Shaping a nanobody against a Porphyromonas PqqD family protein

Our target is a PqqD family protein from Porphyromonas, or possibly one domain of it: MRVKDNLSLRKIADEYIMIADVGDHLDYTKAIGLNETAVYLIESVQGKEFDAELWAKLLTERYEVSYEEALADVAKLIDKLREVGILE

Our starting nanobody, numbered sequentially along the chain, is: EVQLVESGGGQVETGGSLRLSCQASGSTSRIYAMAWFRQRPGKEREFVATILRGGGTTTYGSSVKGRFTISRDNAKSTVYLQMNSLKPEDTAVYYCYADGVVFSSWGQGTQVTVSS

A model of the two together, with the target as the first chain:
């Protein structure tokens, strides 16, 4: 899976907002809020093919969480990103 | 989800100390980081300190480094902010913050007032 190339990431105060490409154009009425941990994962794979296992490994390295915990949390993030059209 | 409850705010004289506490409840095993932010009168909310899960990596805002210490008690799912050498500029509402991969939670805030 890949992160789409035509997304805008902006930091407002202490939150990140990404505008998803919905269909053939940007939907300026829709945005997804991301926390610093989610942005860390997304930035690690921009321009690259990746899978859930790559993200889980990165979390185990940064946060000292178990692989099983990280994989479960990553699966939830992937589901949210697909729902808003960030992943292809 | 995760609920956060701050305590320990109040009024203190310049040069004094306070210790804030933030107790997390709910899905606390899914917390990856806990932090303190503050909002001074008329200012935007600003970062104060954070502590990561695991090895206890900590980071501080430049205006508080050397005076404030963040720590945690893993058994109680509680994070603390020890504030020493307090100044009138530290007067603010202090907010506890927690995040995981898919969530962020904020406390209601606790007022700290430093009198001259």
């Amino acid at each position: 899976m890949r992160v789409k190339d035509n997304l805008s990431l902006r930091k407002i105060a202490d939150e990140y907002i990404m505008i998803a490409d919905v269909g053939d154009h940007l939907d300026y009425t829709k945005a997804i809020g991301l926390n610093e941990t989610a942005v860390y994962l997304i930035e690690s794979v921009q321009g690259k093919e990746f899978d859930a296992e790559l993200w889980a490994k990165l979390l185990t390295e940064r946060y000292e969480v178990s692989y099983e915990e990280a994989l479960a949390d990553v699966a939830k993030l992937i589901d949210k990103l697909r729902e808003v059209g960030i992943l292809e | 989800e995760v609920q956060l409850v701050e305590s320990g705010g109040g009024q203190v004289e310049t040069g004094g100390s306070l210790r804030l506490s933030c107790q997390a409840s709910g899905s606390t095993s899914r917390i990856y980081a806990m932090a303190w932010f503050r909002q001074r009168p008329g200012k935007e909310r600003e970062f104060v300190a954070t502590i990561l899960r695991g090895g206890g990596t900590t980071t501080y805002g430049s205006s508080v480094k050397g005076r404030f210490t963040i720590s945690r008690d893993n058994a109680k799912s509680t994070v603390y902010l020890q504030m020493n050498s307090l100044k009138p500029e530290d007067t603010a509402v202090y907010y506890c913050y927690a995040d995981g991969v898919v969530f962020s939670s904020w406390g209601q805030g606790t007022q700290v007032t430093v009198s001259s």

All structures and binding effects here are computed, and would need experiments to confirm them.

We begin with Ala33→Arg/Val102→Thr. The binder's Ala33, in CDR1, has no lasting contact, while Val102, in CDR3, rests on the target's Lys76 and Leu77 and hydrogen-bonds to Lys80 through its backbone. There is reason to expect that this pair makes binding stronger, so it becomes our working design. Arg33 forms a salt bridge with the target's Glu36, and Thr102 keeps the valine's contacts while adding packing on Lys80. The charge pair is a plausible cause, though either replacement could contribute.

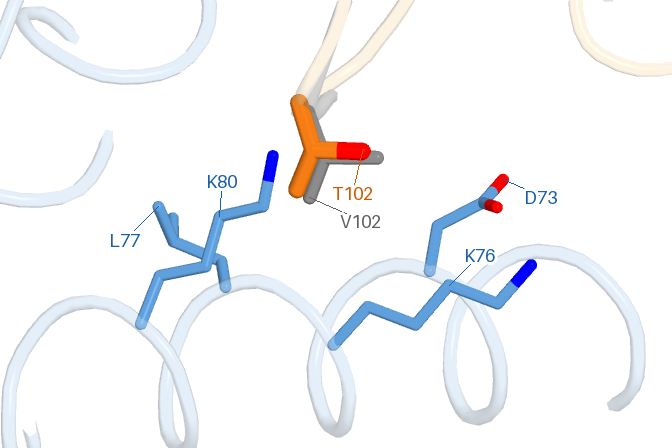
Val102→Thr beside the target's Asp73, Lys76, Leu77 and Lys80, with the old side chain gray, the new one orange and target residues blue. In every panel, a dashed line is a polar contact in that particular model; the description keeps to bonds found in a majority of the models.

Next comes Tyr97→Asn/Gly100→Asn, both in CDR3. Tyr97 grazes the target's Asp14 and Asn35, and the backbone of Gly100 hydrogen-bonds to Asn35. Under these replacements, the interface is predicted to become weaker. Asn97 makes no lasting contact, and Asn100 keeps the backbone bond. Neighboring binder residues gain contact with the target's Thr37, while Thr102 slips off Lys80. The loop may be settling less comfortably, but we cannot say which replacement is responsible.

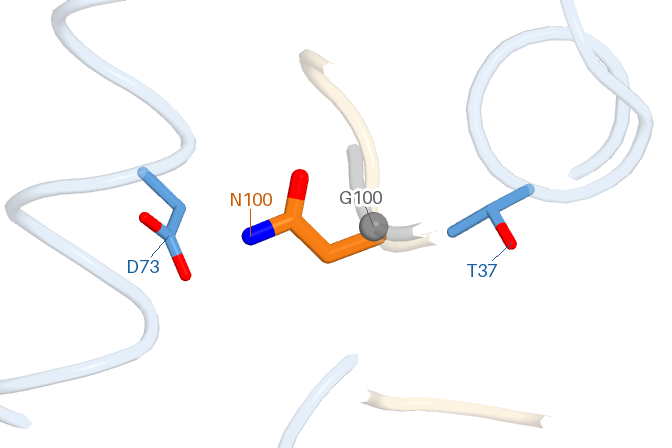
Gly100→Asn, shown with the target's Thr37 and Asp73.

Now take Gly55→Arg, at a CDR2 position with no consistent target contact in the working design. The variant is modelled as neither a stronger nor a weaker binder, so we keep glycine. Arg55 does reach the target's Glu64 and forms a salt bridge. Perhaps that pairing barely repays the cost of taking both charges away from water.

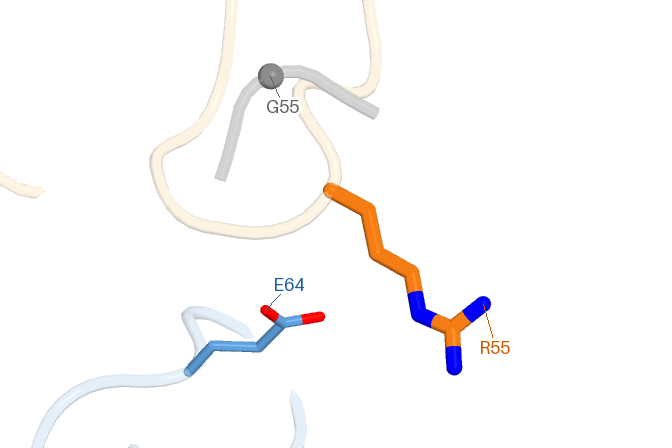
Gly55→Arg near the target's Glu64, with the earlier binder laid onto the new pose.

Our next candidate is Tyr32→His/Thr102→Tyr. Tyr32, in CDR1, lies against the target's Leu59, Tyr63, Val65 and Asp73, and hydrogen-bonds to that aspartate. Thr102 sits against Lys76, Leu77 and Lys80. Scoring this pair suggests much poorer binding. No reliable bound arrangement emerges, so we have no new contacts to read. A smaller, more polar histidine may suit that largely hydrophobic patch badly, but this candidate cannot separate the replacements.

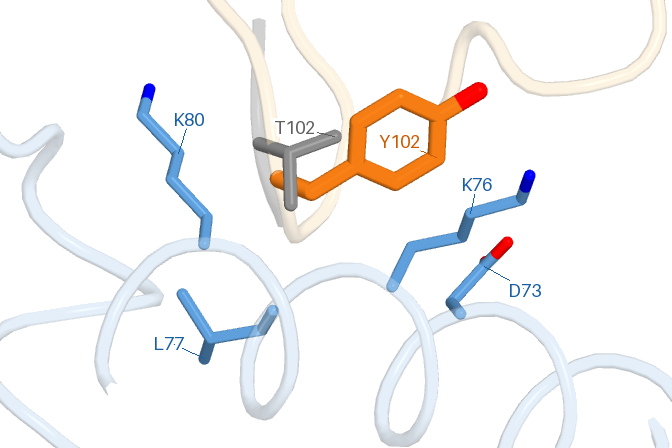
Thr102→Tyr, shown with the target's Asp73, Lys76, Leu77 and Lys80.

Consider Asp99→Ser, in CDR3, where the aspartate packs against the target's Asn35. If this replacement is made, binding is likely to be better, and we carry it forward alongside Arg33 and Thr102. Yet serine only brushes Asn35, so the contacts do not explain the gain. Aspartate may simply have been an awkward fit here.

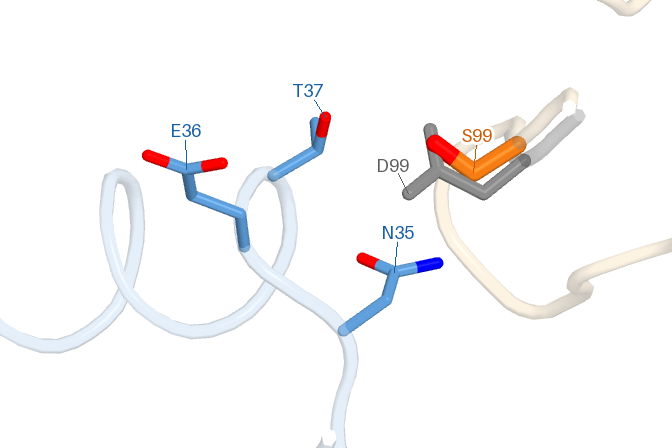
Asp99→Ser beside the target's Asn35, Glu36 and Thr37.

We return to CDR1 with Arg30→Lys/Tyr32→Leu. Arg30 forms a salt bridge with the target's Asp73, the same residue that Tyr32 hydrogen-bonds to beside its hydrophobic patch. We have reason to expect weaker binding from this pair. Lys30 keeps the salt bridge but sits near the like charge of the target's Lys76. Leu32 retains Tyr63 and Val65, losing both Leu59 and Asp73. Repulsion and reduced coverage could each play a part.

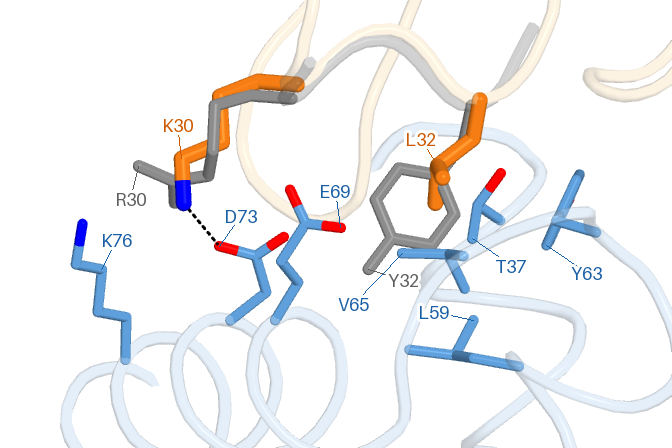
Arg30→Lys/Tyr32→Leu with the target's Leu59, Tyr63, Val65, Asp73 and Lys76.

Then we have Tyr32→Glu/Arg33→Gly. Here Tyr32 covers the target's Leu59, Tyr63 and Val65 and bonds to Asp73, while Arg33 pairs with Glu36. With these replacements, the computed interface becomes far weaker, and the binder finds no convincing position. Glutamate would bring a negative charge onto a hydrophobic surface beside Asp73, and glycine cannot form a salt bridge. Both are reasonable suspects.

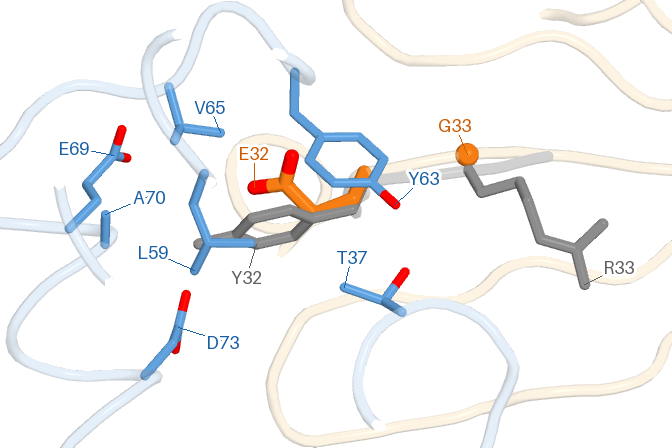
Tyr32→Glu/Arg33→Gly laid onto the earlier design's pose, near the target's Leu59, Tyr63, Val65 and Asp73.

Gly55→Arg comes up again, now with Ser99 in place and the glycine still making no lasting contact. Built from this working design, the variant is predicted to bind about equally well, and glycine stays. Arg55 packs against the target's Glu64, forms the salt bridge and adds a backbone hydrogen bond. Evidently a model can show more interactions without any expected gain in affinity.

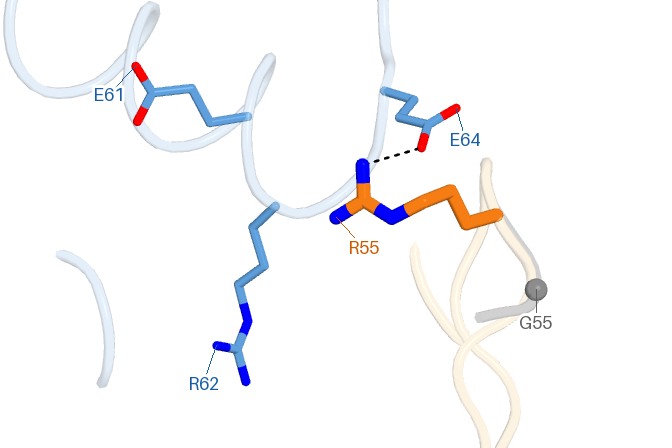
Gly55→Arg beside the target's Glu61, Arg62 and Glu64.

Now to Tyr32→Phe/Arg53→Tyr. The hydroxyl of Tyr32 can supply its bond to the target's Asp73, while Arg53, in CDR2, lies along Tyr63 and Val65 and pairs with Glu69. Scoring suggests poorer binding. Phe32 keeps the hydrophobic patch and adds Thr37, but loses Asp73. Tyr53 trades the arginine's contacts for a backbone bond with Glu64. Elsewhere, the binder's Arg72 pairs with Glu64, while its Leu52 and Thr102 lose some packing. The missing hydroxyl and the lost Glu69 salt bridge may both matter.

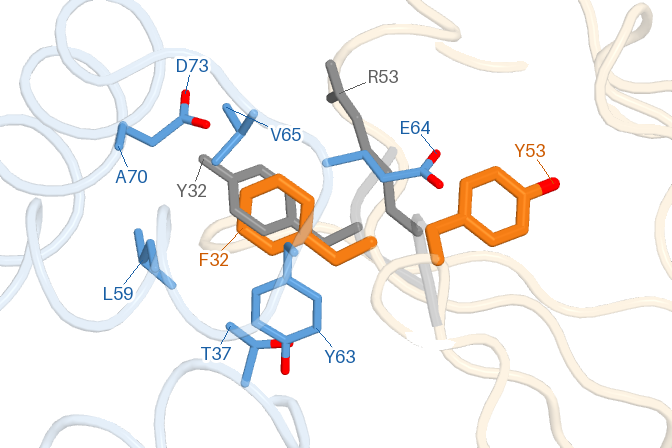
Tyr32→Phe/Arg53→Tyr with the target's Leu59, Tyr63, Glu64, Val65 and Asp73.

The next candidate is Tyr97→Asn/Thr102→Arg. Tyr97 lightly touches the target's Glu15 and Asn35, and Thr102 rests on Lys76, Leu77 and Lys80. If both replacements are made, binding is likely to be much poorer. Asn97 again has no lasting contact. Arg102 hydrogen-bonds to the backbone of the target's Gly33, but brings its positive charge close to Lys80, and the binder's Val101 comes off Leu59. Repulsion is a sensible guess, although Asn97 has now appeared in two unfavorable candidates.

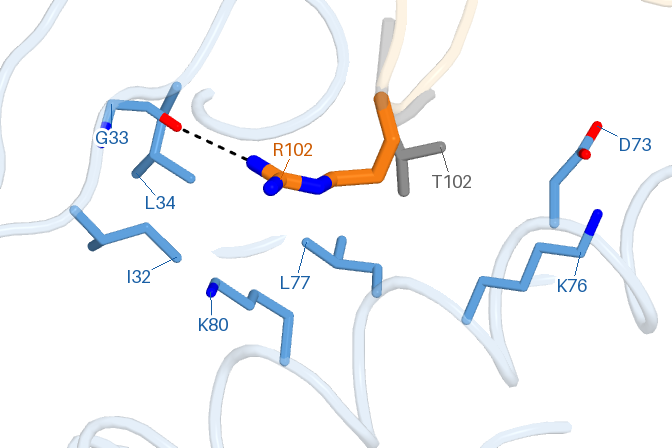
Thr102→Arg among the target's Gly33, Lys76, Leu77 and Lys80.

Take Gly100→Leu on its own, where the glycine backbone bonds to the target's Asn35. There is reason to expect that this makes binding far weaker, and the complex can no longer be modelled with confidence. Glycine permits close approach and unusual backbone angles, and CDR3 may need one or both. That would also fit the earlier decline with Asn100.

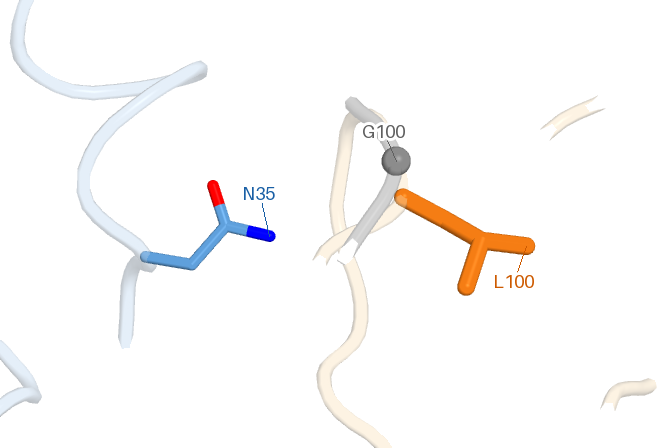
Gly100→Leu beside the target's Asn35.

Further along CDR3 is Phe103→Leu. Phe103 also meets the target's Asn35 through a backbone hydrogen bond. Under this replacement, the interface is expected to weaken. Leucine keeps that bond, and the binder's Arg33 even gains a salt bridge with the target's Asp14, so the contacts leave the decline unexplained. The ring might help support the loop itself.

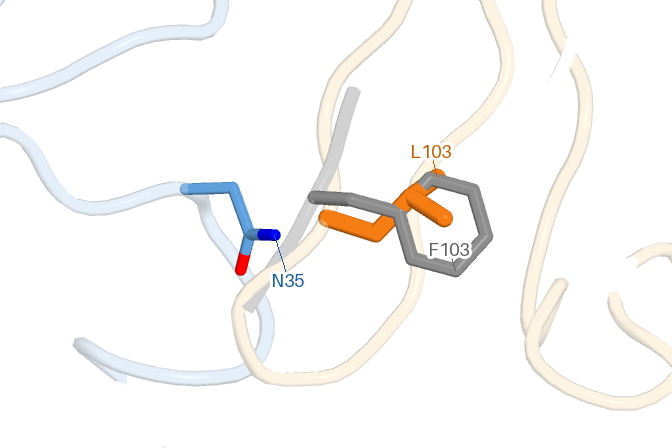
Phe103→Leu beside the target's Asn35.

Now we try Tyr32→Arg, replacing the ring that spans the target's Leu59, Tyr63, Val65 and Asp73. Compared with the working design, this variant is predicted to be a far weaker binder, with no dependable placement on the target. Arginine could in principle pair with Asp73, but a flexible, charged chain is probably a poor substitute for a flat ring on this patch. With nothing else changed, we can attribute the loss to position 32.

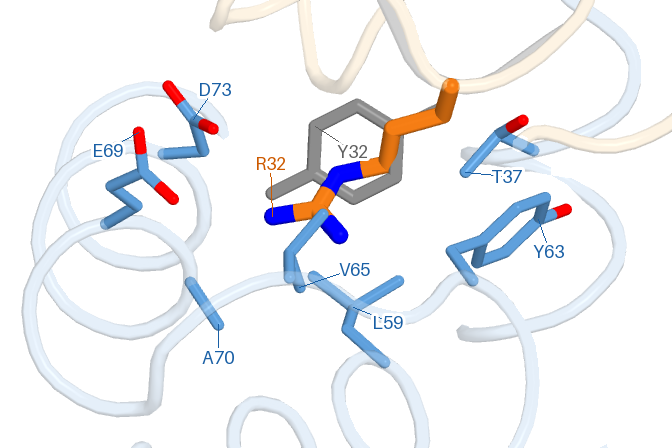
Tyr32→Arg laid onto the earlier design's pose, near the target's Leu59, Tyr63, Val65 and Asp73.

Next is Arg53→Val/Val101→Leu. Arg53 lies on the target's Tyr63 and Val65 and pairs with Glu69, while Val101, in CDR3, nestles against Leu59, Asp73 and Leu77. Scoring this candidate suggests poorer binding. Val53 only skims the target's Arg62, Tyr63 and Glu64. Leu101 leaves Leu59 and extends to Thr37, Ala38, Leu41 and Val74. The binder's Ser29 picks up a hydrogen bond to Glu69, but Tyr32 loses packing on Asp73, and Thr102 on Lys80. The lost salt bridge may be costly, or the larger leucine may displace its neighbors.

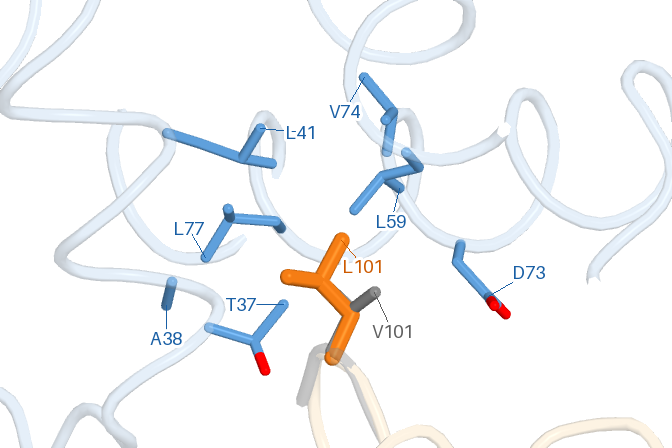
Val101→Leu among the target's Thr37, Ala38, Leu41, Leu59, Asp73, Val74 and Leu77.

We move to Gly55→Arg/Thr102→Val. Gly55 has no regular partner, and Thr102 packs against the target's Lys76, Leu77 and Lys80. If this pair is introduced, binding is likely to be comparable, so the working design stands. Arg55 again pairs with Glu64, and Val102 keeps Lys76 and Leu77 but releases Lys80. Since Arg55 alone makes little difference, valine and threonine seem roughly interchangeable here. That points, indirectly, to Arg33 as the main source of our first gain.

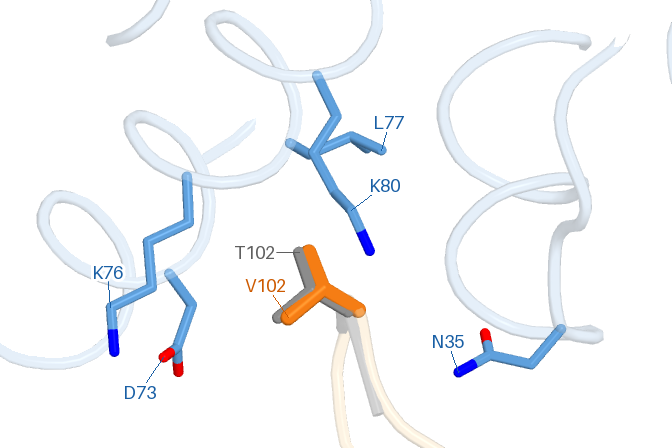
Thr102→Val with the target's Asp73, Lys76, Leu77 and Lys80.

Now consider Ser99→Glu/Thr102→Tyr. Ser99 just brushes the target's Asn35, and Thr102 lies against Lys76, Leu77 and Lys80. There is reason to expect that this pair makes binding stronger, and we adopt it. Glu99 packs against Asn35 and Glu36, and hydrogen-bonds to the backbone of Glu36 and Thr37 and to the Thr37 side chain. Tyr102 spreads over Asp73, Lys76 and Leu77 and bonds to Lys80 through its backbone, while the binder's Tyr32 gains Thr37.

Glutamate is longer than aspartate or serine, and may reach the start of that target helix, where free backbone amides welcome a carboxylate. Tyrosine offers a broad, uncharged surface. We cannot divide the credit, but the fit of Tyr102 here suggests that His32 was the trouble in their earlier pairing.

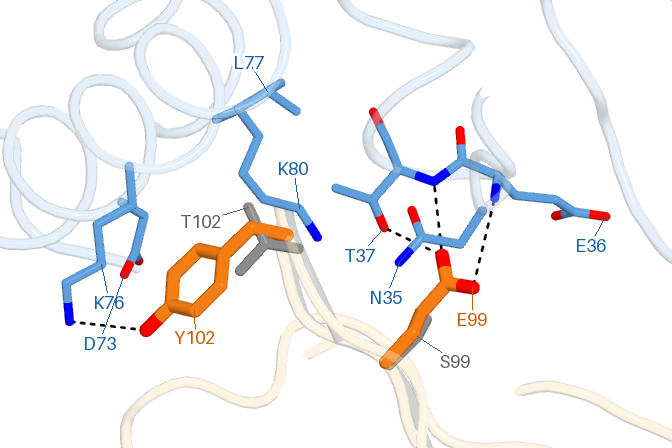
Ser99→Glu/Thr102→Tyr with the target's Asn35, Glu36, Thr37, Asp73, Lys76, Leu77 and Lys80.

That gives us our best design overall, carrying Ala33→Arg/Asp99→Glu/Val102→Tyr relative to the start. It is predicted to bind far better than the starting nanobody, with moderate confidence in the modelled interface. Its sequence is: EVQLVESGGGQVETGGSLRLSCQASGSTSRIYRMAWFRQRPGKEREFVATILRGGGTTTYGSSVKGRFTISRDNAKSTVYLQMNSLKPEDTAVYYCYAEGVYFSSWGQGTQVTVSS

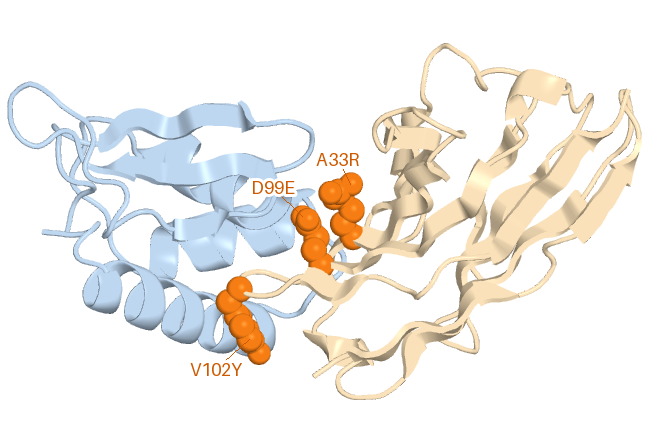
The whole final complex, with the target pale blue, the binder pale orange and the side chains that differ from the start as orange spheres.

So what does this target want? The predictions favor tyrosine at binder position 32, covering the target's Leu59, Tyr63 and Val65 while bonding to Asp73. Around it, they favor arginines at 30, 33 and 53, facing the target's acidic Asp73, Glu36 and Glu69. In CDR3, they favor glutamate at 99 to reach Glu36 and Thr37, together with tyrosine at 102 along Lys76 and Leu77. Between and beside these, the favored design keeps a compact valine at 101, with glycine at 100 and phenylalanine at 103 holding the backbone against Asn35.

The predictions argue against replacing Tyr32, especially with a charged residue, and against bulk at 100. More tentatively, since these changes come only in pairs, they discourage positive charge at 102 and giving up Arg53 or Tyr97. An extra salt bridge from position 55 to the target's Glu64 brings no predicted benefit.